# Reshaping a nanobody against a Pedobacter AraC-type domain

How do you cover a patch of hydrophobic side chains while also satisfying the charges and exposed backbone around it? That is the problem this site poses. The target is an AraC-type arabinose-binding/dimerisation domain-containing protein from Pedobacter, and the binder is a nanobody. All structures and binding outcomes here are computed, not measured.

Target sequence: MEEKHNNATQRRPEGARPLDAPMIPVDIPKYIAQLQEEDAYQKNGKNAITVFKSDHLTITIIALKEGQEFHPGQSDETAIMSLQVIKGYLVFESVGSVLEISEGSLVTLHHELAFKARATADSVYLLTLFR

Starting nanobody: QVQLVESGGGSVQAGGSLRLSCAASGTTLSNASLGWFRQAPGKEREGVAALRASDGSTYYADSVKGRFTVSLDNAKNTVYLQMNSLKPEDTALYYCAADLLGIAVGPRENDFDYWGQGTQVTVSA

The two are predicted to dock like this:
């Protein structure tokens, strides 16, 4: 199995880290602290980092300040997503429904459907995308 | 189906300018994160610039900072890379890429799922 890595960038000058390998421990509290220290979060209220990515599975940690939201446009790609609330609270809207998702809980959705996710408190989410 | 199509590449003398365009169809870019990448012959593909449309934040590689500008025209659903003061080392195949979730921060290749075919930029001495 070939390992994949993200390289260092201006926003994340630390060295490369594995994205796809036989086994990857993910220290979520460490990534939360990192996300909340960076300018994307401090100045713009939104930050995220992909911690696993293979051909079929992507796992991303997302940090939003209260009042921030993300609502991607509709995709023509068939996929399934899970959005779990690690900290805070989520108001999730799709398919004519509005759901309130508390800390520790998650929502799943077929990704080709449009959705809107809004943080009503400072929040951290775990996004998993399977395609 | 989502498609990204680059254009605007070509040959230019050192010191010149080019503007690359990347038009999207099958989706809107107004909520996306957008990246420009390049690959020179015999080298790995590298991130050049990124723009997160939701808050307008931008990122530039040190090698292009101050010379290149990324921007988005929502009405045309097109992202641009304005390249000024071009150097021979900017010669590469340039790719546009999109993260339709709009959460990518910088131009890290694996944060982007949709890619164009690339447009060639050649800068002669």

Numbering runs sequentially along each chain, without an antibody scheme. Swaps are always in the binder, and each candidate is compared with its parent, the best design so far.

## Around the CDR loops

In the presence of N31H+V105Y, predicted binding appears unaffected. In CDR1, histidine still lies against target H71 but lacks the asparagine's hydrogen bonds to it. In CDR3, tyrosine keeps the valine's contact with target A40 and trades target R11 for N44. The starting design remains the parent.

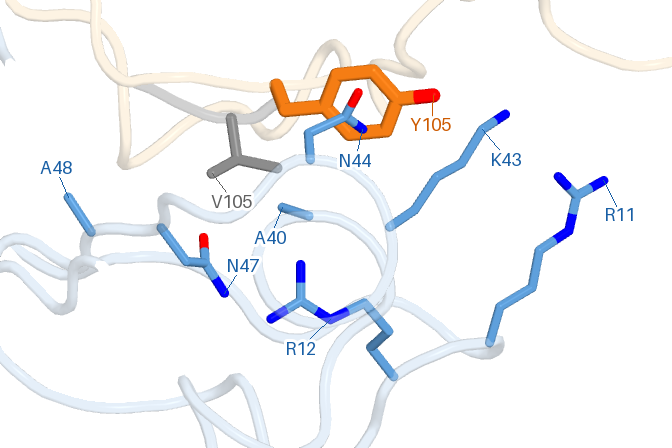
V105Y, with the old side chain gray, the new one orange, and target residues including R11, A40 and N44 blue. The close-ups each come from a single predicted structure, whose polar contacts are dashed; the text follows the consensus of the predictions, so the two can differ.

With D55I+G106A in place, the modelled target is engaged far worse than by the parent. Binder D55 in CDR2 only grazes target N44, and binder G106 in CDR3 has no lasting contact, yet the candidate cannot be placed reliably. Losing a surface charge or restricting the loop could be responsible, but the contacts don't say.

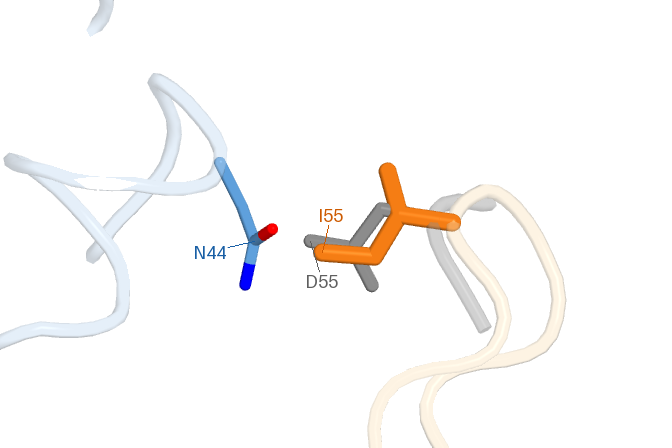
D55I laid onto the parent's pose, beside target N44.

G26P is flagged as a possible no-op for predicted affinity. The CDR1 glycine brushes target Q74, whereas proline makes no consistent contact, and binder S57 gains a hydrogen bond to target N44. This edge seems to tolerate a stiffer backbone, but the swap is not kept.

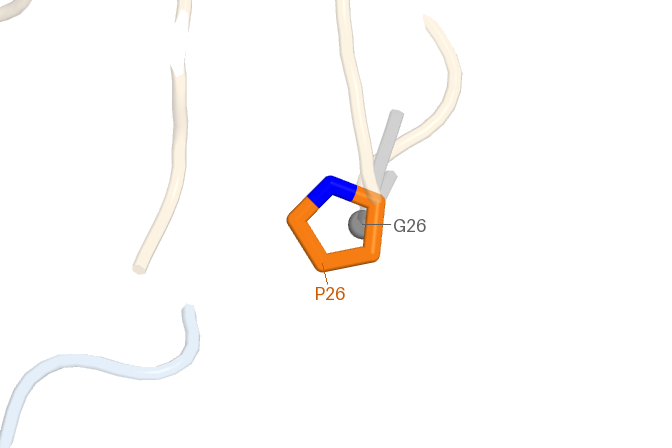
G26P, with no target residue close enough to be drawn.

If the binder carries N31H alone, it is expected to bind about as strongly. Histidine preserves packing against target H71 and P72 and a hydrogen bond to the H71 side chain, losing the bond to its backbone. One polar side chain apparently stands in for another, and the parent stays.

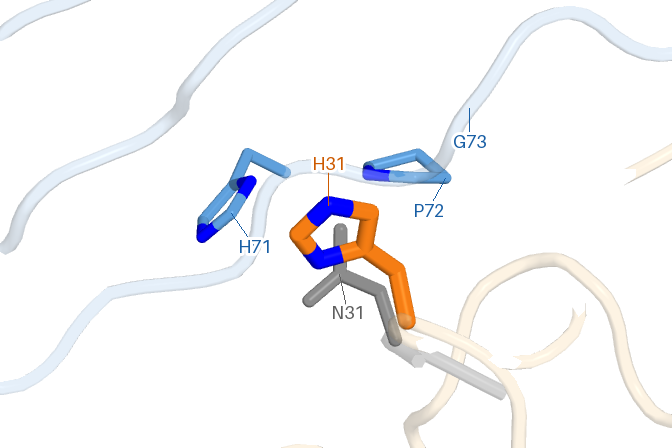
N31H beside target H71, P72 and G73.

## Along CDR3

In the presence of L100F, predicted binding appears enhanced. Leucine hardly reaches target P72 and G73, while the larger ring rests against target P72 and L129, plausibly covering more nonpolar surface. Binder I103 also picks up target K46 and N47, although some contacts elsewhere lapse. This candidate becomes the parent.

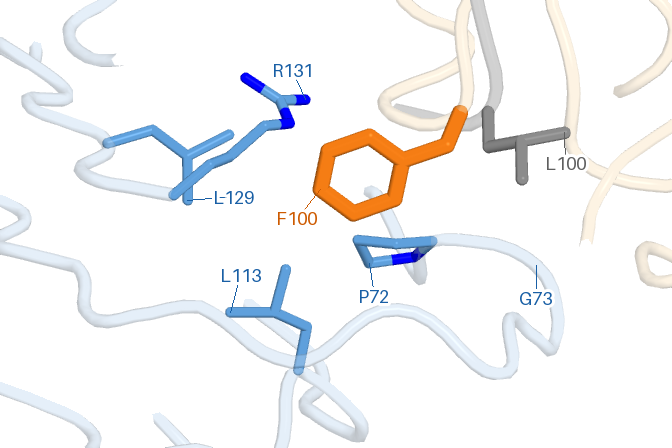
L100F among target P72, G73, L113, L129 and R131.

With P107V in place, the target is predicted to be engaged better than by the parent. Proline leans on target R11, whereas valine has no persistent partner. The gains lie elsewhere: binder F100 forms a backbone-to-backbone hydrogen bond with target G73, and binder V2 meets target S75 and D76. Removing proline's constraint may let CDR3 settle differently. The swap is carried forward.

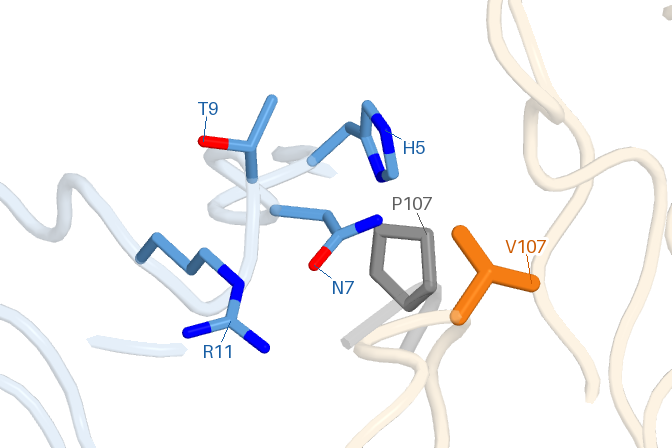
P107V near target H5, N7, T9 and R11.

The flag on N110P is a possible no-op for computed affinity. Proline retains the packing on target L19 and the backbone hydrogen bond to target K53, and adds contact with target T50. Meanwhile, binder V2 leaves target S75 and binder N31 loses its bond to the target H71 backbone. These changes may cancel, and the asparagine stays.

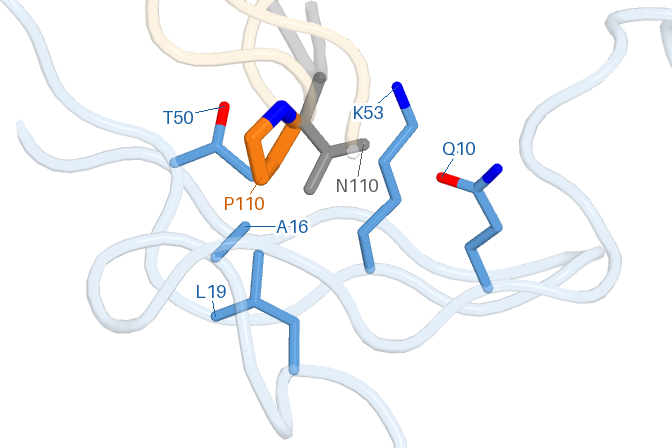
N110P with target residues including L19, T50 and K53.

Given I103K, the binder is predicted to bind far less strongly. Isoleucine nestles among target K46, N47, A48, I62 and F70, and with lysine no dependable pose emerges. The likely cost is burying a positive charge against hydrophobic residues and beside another lysine. The swap is dropped.

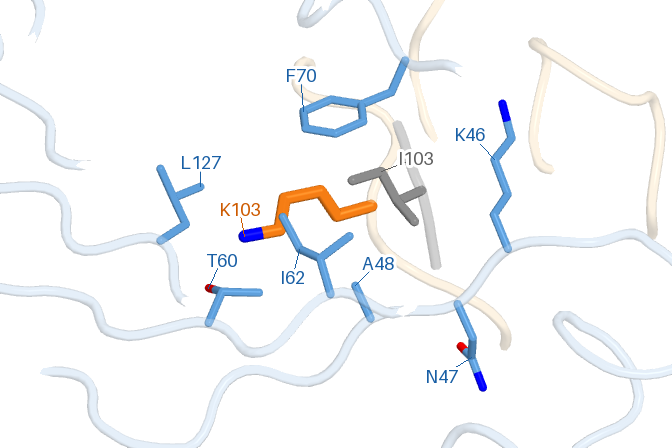
I103K laid onto the parent's pose, among target K46, A48, I62 and F70.

In the presence of L101F, modelled binding looks essentially unchanged. Leucine contacts target T60 and L127, while phenylalanine reaches target F70, P72, F115 and L127. Either hydrophobe seems to suit this patch, and the wider reach brings no clear benefit, so leucine remains.

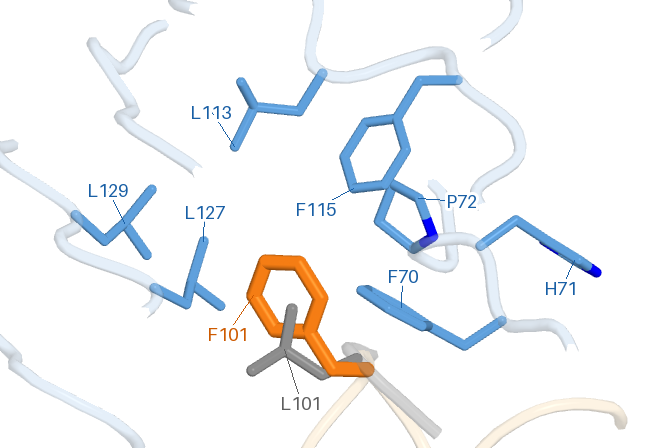
L101F with target residues including F70, P72, F115 and L127.

With the reversion F100L in place, predicted engagement is better than the parent's. Both residues lie against target G73 and hydrogen-bond to it through the backbone, so the contacts don't explain the gain. Note that in this parent, which carries P107V, the ring no longer has its earlier packing on target P72 and L129. The new parent differs from the start only by P107V.

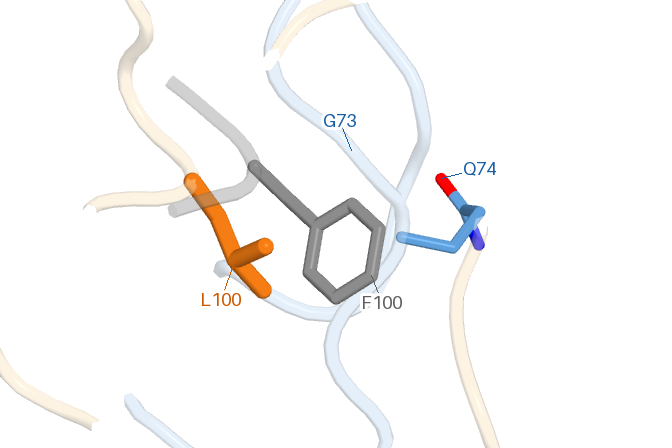
F100L beside target G73 and Q74.

## CDR2 and CDR3 against the target's strands

R52L raises a flag for a possible large loss of predicted affinity. Although close to a like charge, this CDR2 arginine packs against target K46 and hydrogen-bonds to its backbone. Leucine scarcely meets that residue. The pose moves, and hydrogen bonds from binder S54 to target K46 and from binder S57 to target N44 disappear. Arginine probably anchors this polar network, and it is retained.

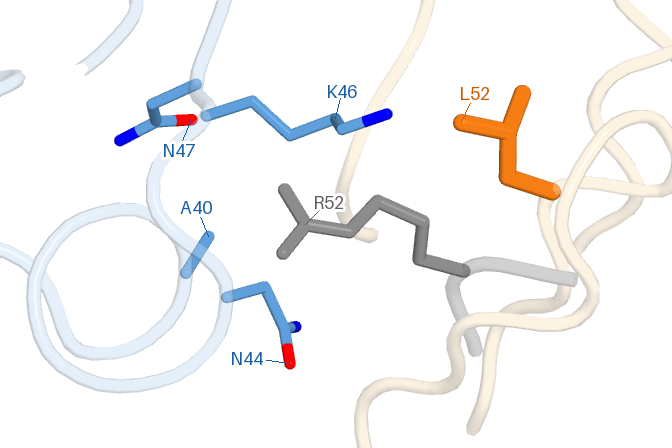
R52L near target A40, N44, K46 and N47.

If the binder takes G106N+F112Y, it is expected to bind more strongly. Asparagine lightly touches target A48, where glycine had no regular contact, and tyrosine keeps phenylalanine's backbone hydrogen bond to target K53. Binder R52 gains a bond to the target N44 backbone. The benefit may be indirect, and neither swap can be credited alone. Both enter the parent.

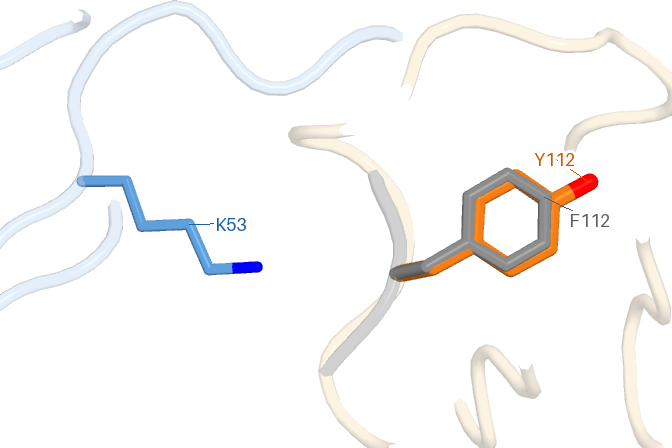
F112Y beside target K53.

In the presence of I103M+R108S, predicted binding appears diminished. Methionine keeps most of isoleucine's neighbours but loses target I62. Serine hydrogen-bonds to target N6, giving up arginine's salt bridge to target E38, its bond to the target A48 backbone and its packing on target I49. The binder also repositions. Either swap could be at fault, and neither is kept.

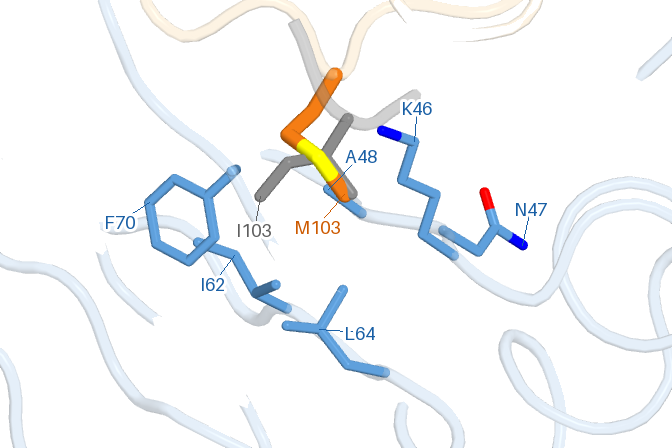
I103M among target residues including K46, A48, I62 and F70.

## The target loop around H71 and G73

With N31F+S54Y in place, the modelled target is engaged far worse than by the parent. Phenylalanine sits on target G73 and cannot supply asparagine's hydrogen bond to the target H71 backbone. Tyrosine bonds to and packs against target H71, replacing serine's bond to target K46. In the altered pose, binder D55 gains a salt bridge to target K46, but binder R52 loses its bonds to the target backbone. The rings may together disrupt the polar network, and the pair is dropped.

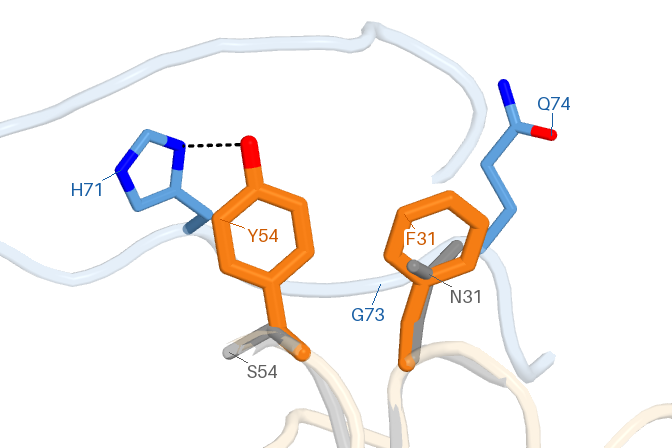
N31F+S54Y near target H71, G73 and Q74, with the old binder laid onto the new pose.

On this parent, L100F is flagged for a possible loss of predicted affinity. Both residues show the same packing and backbone hydrogen bond with target G73, so the contacts offer no explanation. Because the same swap helps in the starting design, its value seems to depend on the rest of CDR3. Leucine stays.

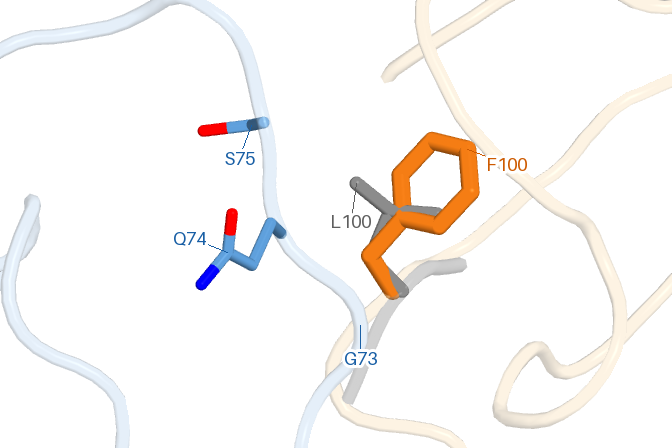
L100F beside target G73, Q74 and S75.

## The interface as a whole

The best design carries G106N+P107V+F112Y. It is predicted to bind far better than the start, with a confidently modelled interface.

Final sequence: QVQLVESGGGSVQAGGSLRLSCAASGTTLSNASLGWFRQAPGKEREGVAALRASDGSTYYADSVKGRFTVSLDNAKNTVYLQMNSLKPEDTALYYCAADLLGIAVNVRENDYDYWGQGTQVTVSA

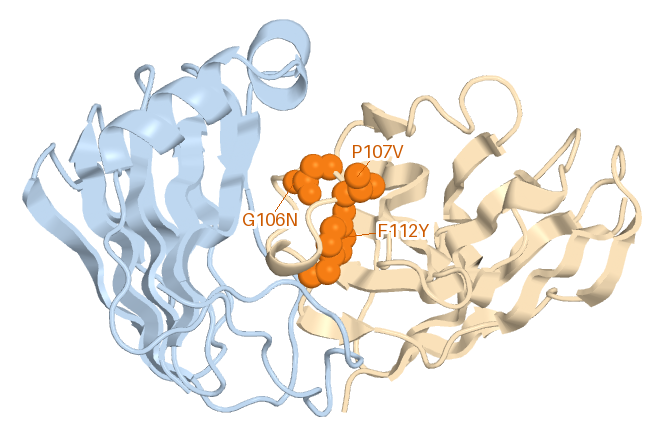
The whole final complex, with the target pale blue, the binder pale orange and side chains that differ from the start as orange spheres.

The predictions favor a hydrophobic centre, with binder L101 on target I62, F70 and L127, and binder I103 against target A48, I62 and F70. Position 101 tolerates an aromatic ring, while isoleucine is the best-supported choice at 103.

Around that centre, they favor polar side chains: binder R52, S54 and S57 facing target N44 and K46, a hydrogen-bonding residue at binder position 31 for target H71, and binder R108 pairing with target E38. Binder D111 and D113 add bonds to target T50 and K53, respectively, though neither is tested by a swap.

In CDR3, the favored combination is leucine at 100 with N106, V107 and Y112. The changed side chains make little direct contact, which suggests that loop shape matters too. The predictions argue against lysine at 103, leucine at 52, and the pairs D55I+G106A, I103M+R108S and N31F+S54Y. They also favor rechecking an early gain whenever the surrounding loop changes.